The starting design is a 76-residue minibinder that sits against a mostly helical patch of BPM6, a protein from Symbiodinium. The target sequence may represent just one domain.

Target: MQEAKSKVIMIEDCGAATFKAFLKFLYTDELPAFDDLAAEPPSPALKQDGSRHTSQMEALWAVSHKYQVERLQRWCEAQLCKQLSAEQVCSILRQAHVFEATQLEKACLSYIKDNAAEVLKLQAYADLISKWPEVALKIHLFSTGVSDGEAAAIVQARKVRRLEDGTEKTS

Starting design: QKEKKYFRLILKIIKLAIILFALDGTIASAYIRPNPKGDALIVKVRFNSGEEVYEEIPYKLLMERAKRIVEELEKQ

Here is the predicted structure of the unmutated complex.
């Protein structure tokens, strides 16, 4: 258990629909129907801290990653790519960075680039930039046209240098 | 016999899924029993939210899944 566990999503909204989909996949090896996940009962309002609730697709994604159910995880990532929204993209990008889900990460970066006017004014974006400097750097590098490979190398190099120095500050 | 081993494998996997979700603090109770006819497994899970999952899973599907899992492991 670490104080920096903000890199790991807590599965607080993982409920009955997520468990049912996960269980059914385990015994059928059949991917779920997207609409079944979206039809969950009404949930409470926003969380106490003002953040939005995790969607059922995001919850299934996190569970599949946590328990290493690779085929289900890749399916969730593909569905999330298709359904990005301005309200969700920052949280999904952060989690894709943590899970090293490169296809979904790229889709999120592309979405932010293409929808900057809406996304950049959201509180979720401000929170993302302040709390996750490596992700903020990825957004800037992607938006300026730096290749995926070069951007990943730059982000990794700055992460290593910062950890080794302990005093270096980056934007 | 082989079918009993396959059934025990898939049953352990289902129980593991329940335990994993219980460790995350989401499950209040769980119930796994044969149905009255003896041809399916009832899995009933009540969550702390008050939501419930009820699945009646034919043994045929469980056996087919377990068989595929074993076959996949042997290909490694």
């Amino acid at each position: 258990m670490q104080e920096a566990k903000s890199k790991v999503i807590m599965i607080e909204d993982c409920g009955a629909a997520t468990f049912k989909a996960f269980l059914k996949f385990l015994y059928t090896d059949e991917l779920p129907a997207f609409d079944d996940l979206a039809a969950e009962p009404p949930s409470p309002a926003l969380k106490q801290d003002g953040s939005r609730h995790t969607s059922q697709m995001e919850a299934l994604w996190a569970v599949s990653h946590k328990y290493q159910v690779e085929r289900l995880q890749r399916w969730c990532e593909a569905q999330l790519c298709k359904q990005l929204s301005a309200e969700q993209v920052c949280s999904i990008l952060r989690q894709a960075h943590v899970f090293e889900a490169t296809q979904l990460e790229k889709a999120c970066l592309s979405y932010i680039k293409d929808n900057a006017a809406e996304v950049l004014k959201l509180q979720a974006y401000a929170d993302l930039i302040s709390k996750w400097p490596e992700v903020a750097l990825k957004i800037h590098l992607f938006s300026t046209g730096v290749s995926d490979g070069e951007a990943a190398a730059i982000v990794q190099a700055r992460k290593v240098r910062r950890l080794e120095d302990g005093t270096e500050k980056t934007s | 016999q082989k079918e009993k081993k396959y059934f025990r494998l898939i049953l352990k996997i289902i129980k593991l899924a329940i335990i994993l979700f219980a460790l995350d603090g989401t499950i209040a109770s769980a119930y796994i029993r044969p149905n009255p006819k003896g041809d399916a497994l009832i899995v009933k899970v009540r969550f702390n939210s008050g939501e419930e999952v009820y699945e009646e899973i034919p043994y045929k599907l469980l056996m087919e899944r377990a068989k595929r899992i074993v076959e996949e492991l042997e290909k490694q």

The binder's first helix lays I13, I14, A17 and I18 against the target's L26, L23, F22 and F19, respectively. On the same helix, F21 nestles among target C14, F19, F22, V63 and Y67, while D24 pairs with target K66. Two binder strands cover the target's A16, F19, K20 and L23, and the second helix runs past target Y27, T28 and D29.

All structures and outcomes here are computed, not measured. Each candidate is compared with the template, meaning the best design so far.

F47→M changes a residue on the binder's second strand, where the phenylalanine rests on target G15, A16 and F19. Predicted binding is stronger than for the starting design, so this becomes the template. The methionine keeps A16 and F19. Binder I27 now reaches target F19 and binder E51 hydrogen-bonds to the backbone of target A16, although the first helix loses contacts with target L26 and F22. A flexible side chain may let its neighbours settle better than a rigid ring does.

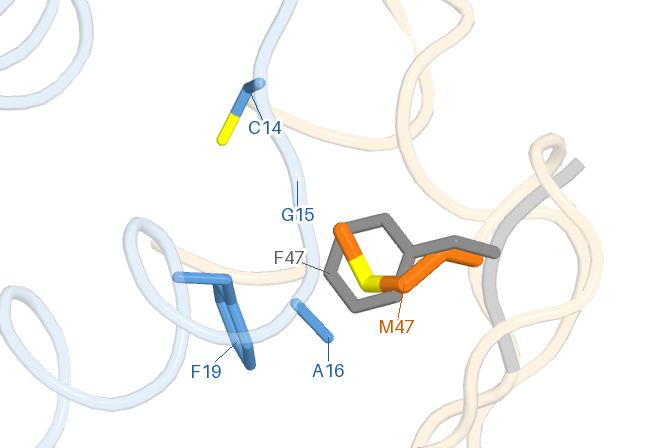
F47→M beside target C14, G15, A16 and F19, with the old side chain in gray, the new one in orange and target residues in blue. Here and below, any dashes link polar atoms that lie close in one sampled model; a bond that most other predictions lack is treated as absent in the text.

L61→V shortens a second-helix residue that leans on target Y27. Modelled binding goes up, and the mutation is carried forward. Valine still touches Y27, while binder I13 regains target L26 and binder M47 picks up target G15. The smaller side chain possibly lets the binder seat more snugly.

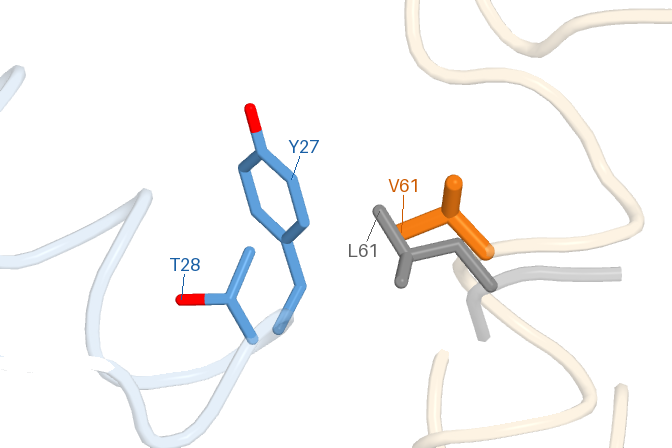
L61→V next to target Y27 and T28.

A17→E + I27→L + V45→L + R65→A alters four interface positions. Binder A17 touches target F22, and I27 and V45 both touch target F19. Binder R65 lies against target Y27, hydrogen-bonds to the backbone of target L26 and forms a salt bridge with target D29. The interface is predicted to become much weaker, and the template stays. There is no reliable pose to inspect. Burying a glutamate against a phenylalanine and stripping out the arginine's polar bonds are both plausible costs, but this candidate cannot separate the four mutations.

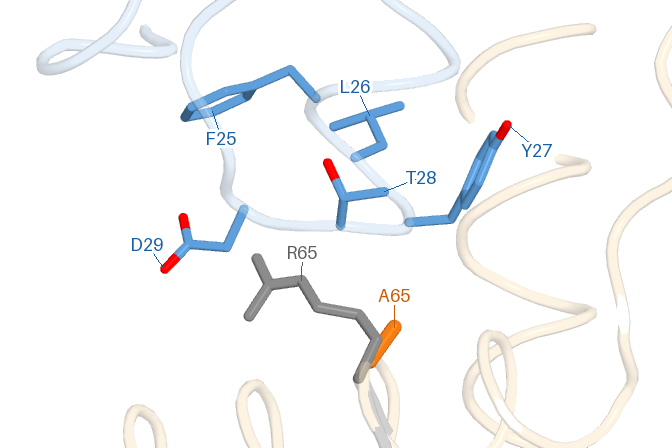
R65→A, laid onto the template's pose, with target F25, L26, Y27, T28 and D29.

S49→N falls in a binder loop, where the serine makes no consistent contact with the target. The computed outcome is positive for binding, and N49 joins the template. The asparagine only grazes target C14 and G15. Its extra reach may help, but such faint contacts do not really explain the gain.

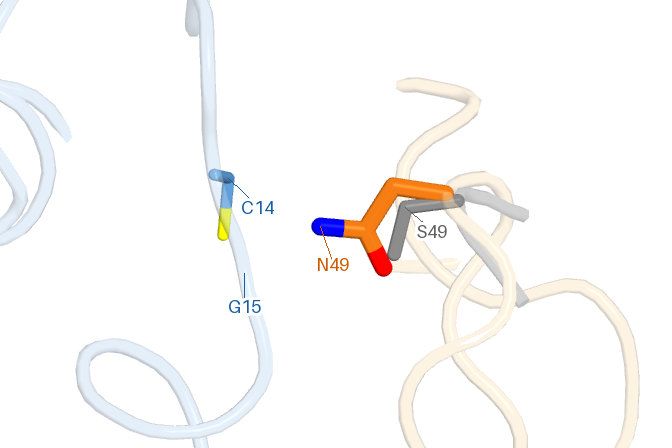
S49→N near target C14 and G15.

P36→K replaces a loop proline that sits away from the interface. Predicted binding is level with the template, which keeps its proline. The lysine does not engage the target either, so its charge presumably has nothing to pair with.

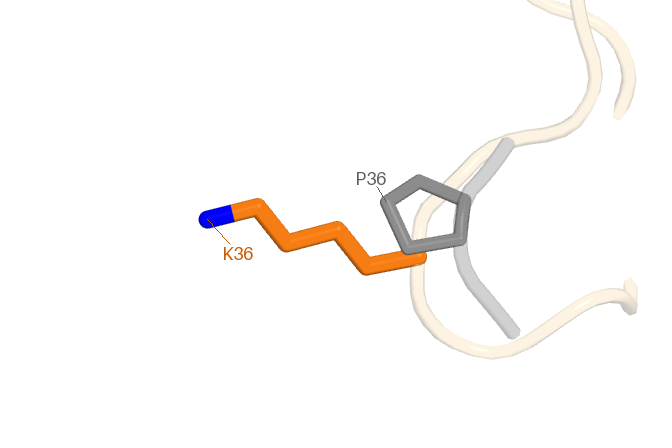
P36→K, with no target residue close enough to draw.

I14→V trims a methyl group from a first-helix residue lying against target L23. Modelled binding goes down, so I14 stays. Valine still reaches that leucine, but binder F21 trades target Y67 for T18, binder M47 loses target C14, and binder E55 loses target L23. The likely reading is that isoleucine fills this hydrophobic spot more completely.

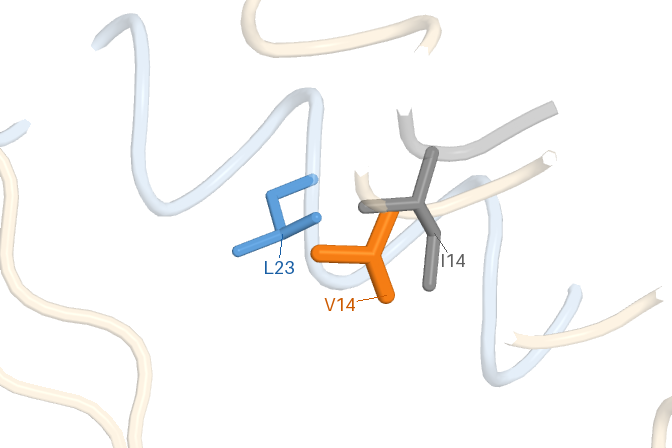
I14→V against target L23.

E72→K reverses a charge late in the second helix, at a position with no lasting target contact. The interface is expected to be neither stronger nor weaker, and the template is unchanged. The lysine also stays clear of the target, probably too far off for the charge to matter.

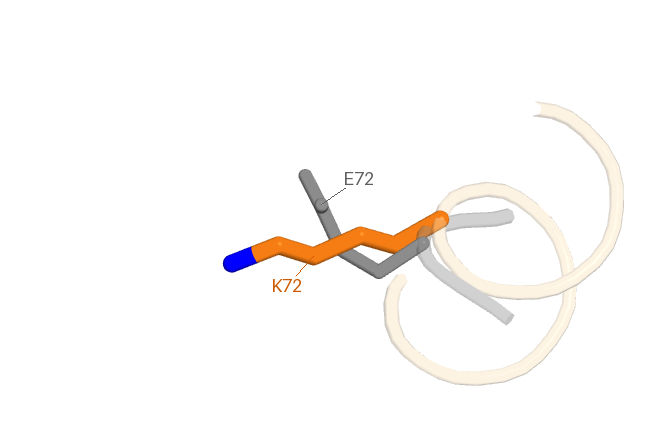
E72→K, with no target residue within drawing range.

L23→R changes the binder's own L23, a first-helix residue that does not engage the target. The computed outcome is flat for binding, and the leucine is kept. Arginine finds no partner either. Although the position is next to D24 in sequence, its side chain apparently points elsewhere.

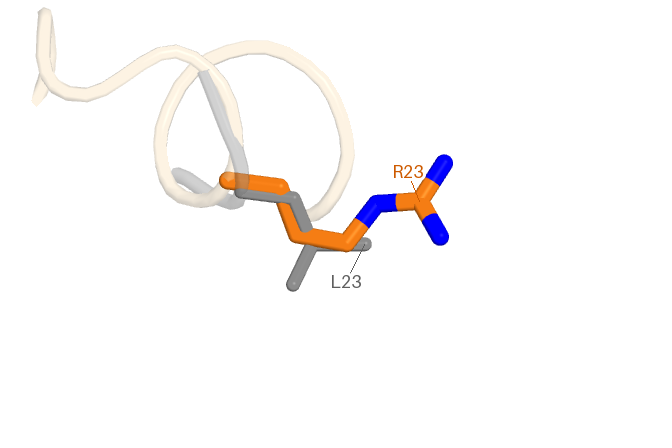
Binder L23→R, with no target residue near enough to show.

V53→M lengthens a third-strand residue that covers target A16, F19 and K20. Predicted binding is about the same, so V53 remains. Methionine holds F19 and K20 but gives up A16, and neighbouring binder residues E51 and E55 lose some packing. This part of the sheet seems to accommodate a longer hydrophobic side chain without profiting from it.

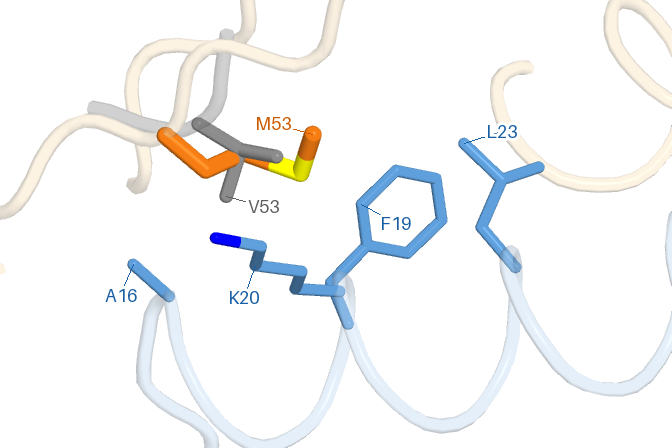
V53→M with target A16, F19, K20 and L23.

D24→F puts an aromatic ring where the binder's aspartate forms a salt bridge with target K66 and a hydrogen bond to target Y67. Modelled binding drops sharply, and the template stands. The ring lies against target I11 and K66, but both polar interactions are gone, as is the backbone hydrogen bond between binder L20 and target Y67. Hydrophobic contact appears to be a poor substitute for that network.

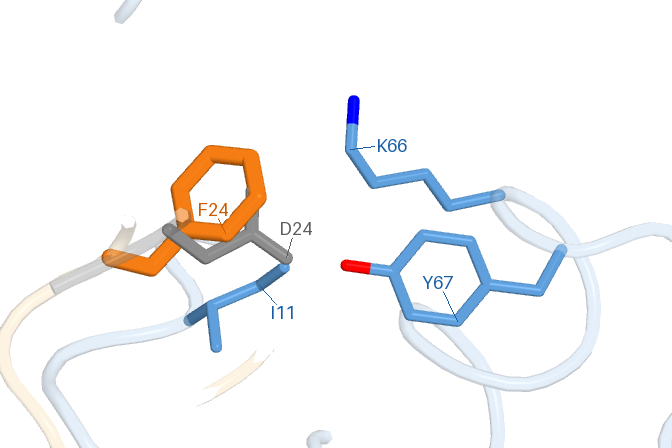
D24→F among target I11, K66 and Y67.

R65→L removes the second-helix arginine that bonds to target D29 and the backbone of target L26 while resting on target Y27. The interface is predicted to become far weaker, so R65 stays. No dependable pose emerges. Leucine could offer some packing, but it has neither the charge nor the hydrogen-bond donors that this site probably needs. Losing the arginine could therefore also have been enough to sink the earlier candidate containing R65→A, though its other three mutations remain untested on their own.

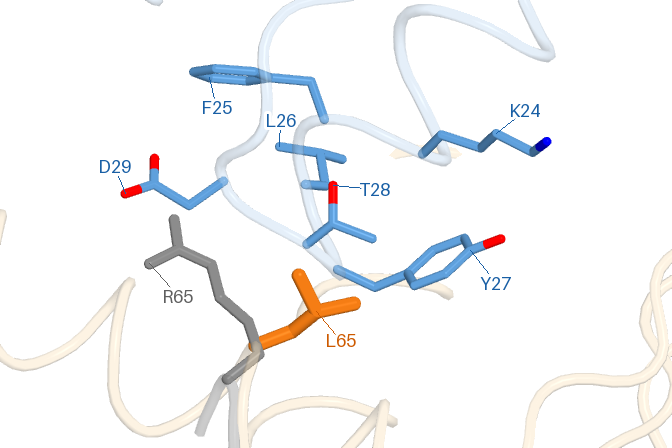
R65→L, laid onto the template's pose, with target K24 through D29.

L62→M changes another second-helix residue in contact with target Y27. The computed outcome is flat for binding, and the template keeps L62. Methionine makes no consistent target contact, and a few packing contacts elsewhere fade. With binder I57, V61 and R65 also around that tyrosine, this one contact may be dispensable.

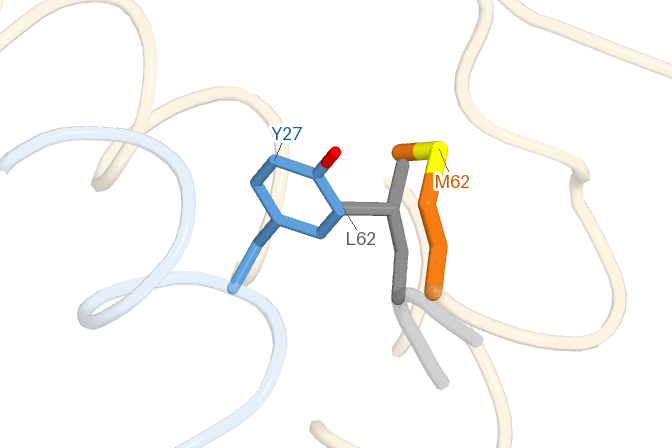
L62→M beside target Y27.

D24→Q swaps the binder's charged partner for target K66 and Y67 for a longer, neutral amide. Predicted binding is lower than for the template, which retains D24. Glutamine keeps the hydrogen bond to Y67 and touches target I11 and K66, but cannot form the salt bridge. The loss is smaller than with phenylalanine, which suggests that the charge and the hydrogen bond each contribute.

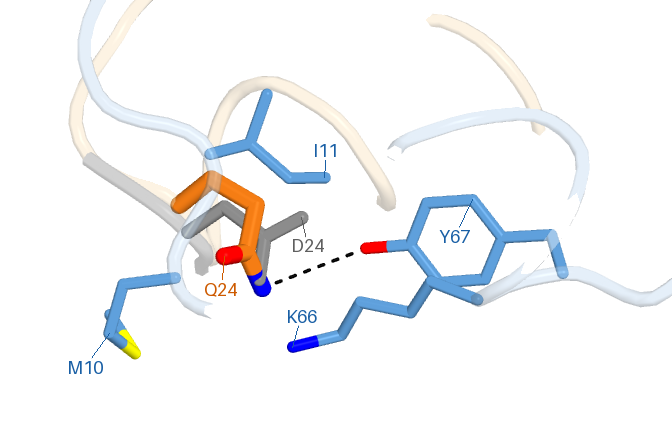
D24→Q with target M10, I11, K66 and Y67.

I18→V shortens a first-helix residue that rests on target F19. Modelled binding holds level, and the mutation is not adopted here. Valine still touches F19, which several other binder residues also cover, so the missing methyl may matter less than at position 14. Binder F21 loses target Y67 here too, so that lost contact alone is unlikely to explain the I14→V result.

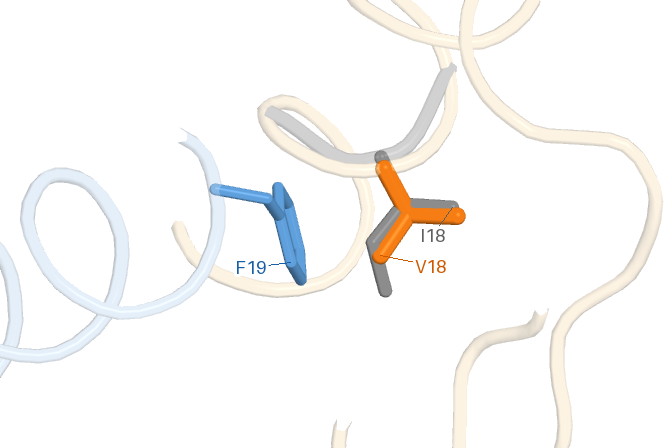
I18→V against target F19.

R68→H replaces a second-helix arginine that hydrogen-bonds to the backbone of target T28. The interface is expected to be no stronger or weaker, and the template is unchanged. Histidine makes no lasting contact, so this bond seems to add little. Two arginines one helical turn apart can evidently differ greatly in importance.

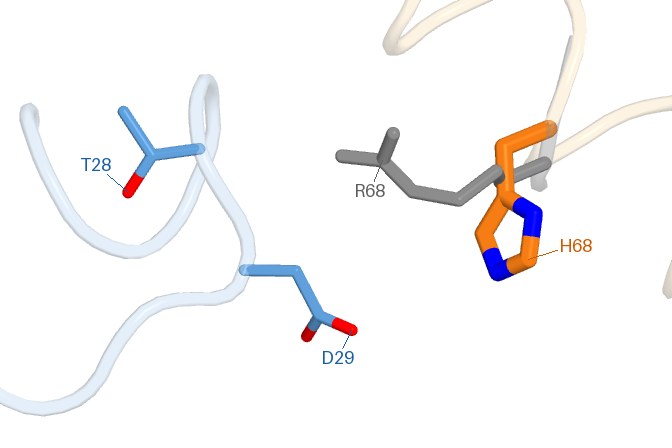
R68→H near target T28 and D29.

M47→F restores the original residue on the second strand, where the methionine now spans target C14, G15, A16 and F19. The computed outcome is strongly negative for binding, and M47 stays. Phenylalanine misses C14. Binder T26 also loses target C14, binder I27 loses target F19, and binder D24 packs less against target K66. This agrees with the first candidate and suggests that the ring keeps the binder's nearby loop from closing onto the target.

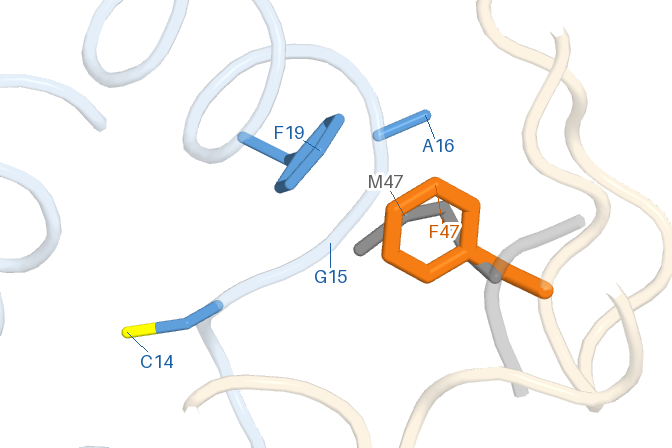
M47→F with target C14, G15, A16 and F19.

I10→L + I18→V + T26→Y + M63→S combines mutations in both helices and a loop. Binder I10 brushes target L26 and Y27, I18 rests on target F19, T26 touches target I11 and C14, and M63 has no regular target contact. Predicted binding is higher than for the template, and all four are carried forward.

Binder Y26 now lies against target C14 and V63 and hydrogen-bonds to target K66. L10 only skims target L26, V18 keeps target F19, and S63 stays out of contact. Binder I14 gains target Y27, while binder E55 loses its hydrogen bond to that residue. The tyrosine is a tempting explanation, since it offers both a ring and a hydroxyl and I18→V alone made no clear difference. No candidate isolates it, however, so the gain belongs to the set.

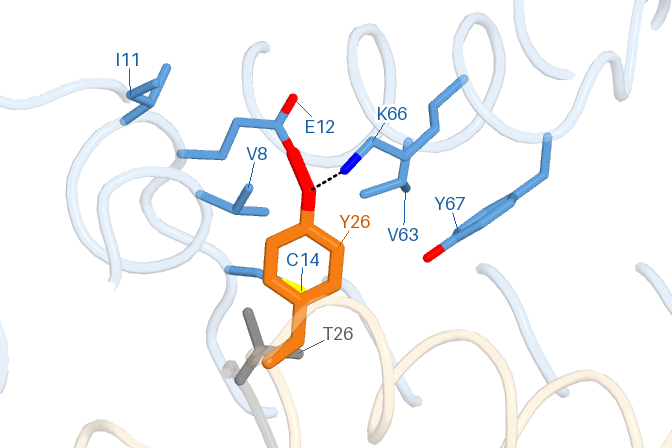
T26→Y with target V8, I11, E12, C14, V63, K66 and Y67.

That candidate is the best design overall, with a confidently modelled interface and predicted binding far above the start. It carries I10→L + I18→V + T26→Y + F47→M + S49→N + L61→V + M63→S.

Final design: QKEKKYFRLLLKIIKLAVILFALDGYIASAYIRPNPKGDALIVKVRMNNGEEVYEEIPYKVLSERAKRIVEELEKQ

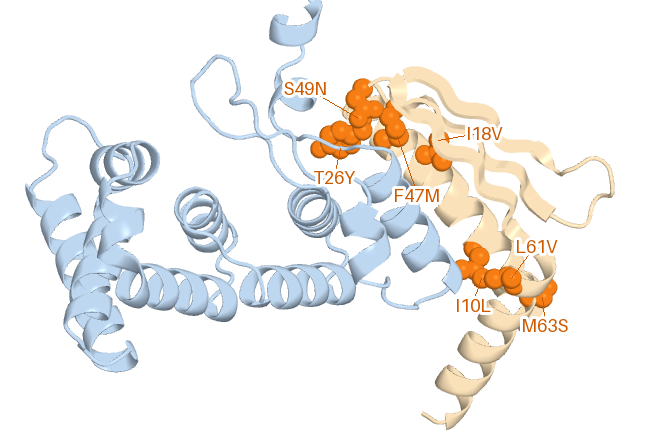
The final complex, with the target in pale blue, the binder in pale orange and side chains that differ from the start as orange spheres.

For this target, the predictions favor a hydrophobic centre with a charged residue on either side. In the centre, binder F21 reaches five target residues, although it was never varied, and V18, I27, V45, M47 and V53 help cover target F19. Position 47 does better with flexible methionine than with phenylalanine, and position 14 with isoleucine than with valine. Valine is preferred to leucine at 61, against target Y27. Asparagine at 49 is favored for unclear reasons, and tyrosine at 26 is supported only as part of its combination.

On one side, the predictions favor aspartate at 24, paired with target K66 and Y67. On the other they favor arginine at 65 beside target D29, though the final model shows it packing against target T28 and D29 without the earlier salt bridge. The mutations to avoid are those that neutralize either charge, put phenylalanine back at 47 or shorten I14. The single substitutions tried at binder positions 18, 23, 36, 53, 62, 68 and 72 leave predicted binding about where it was.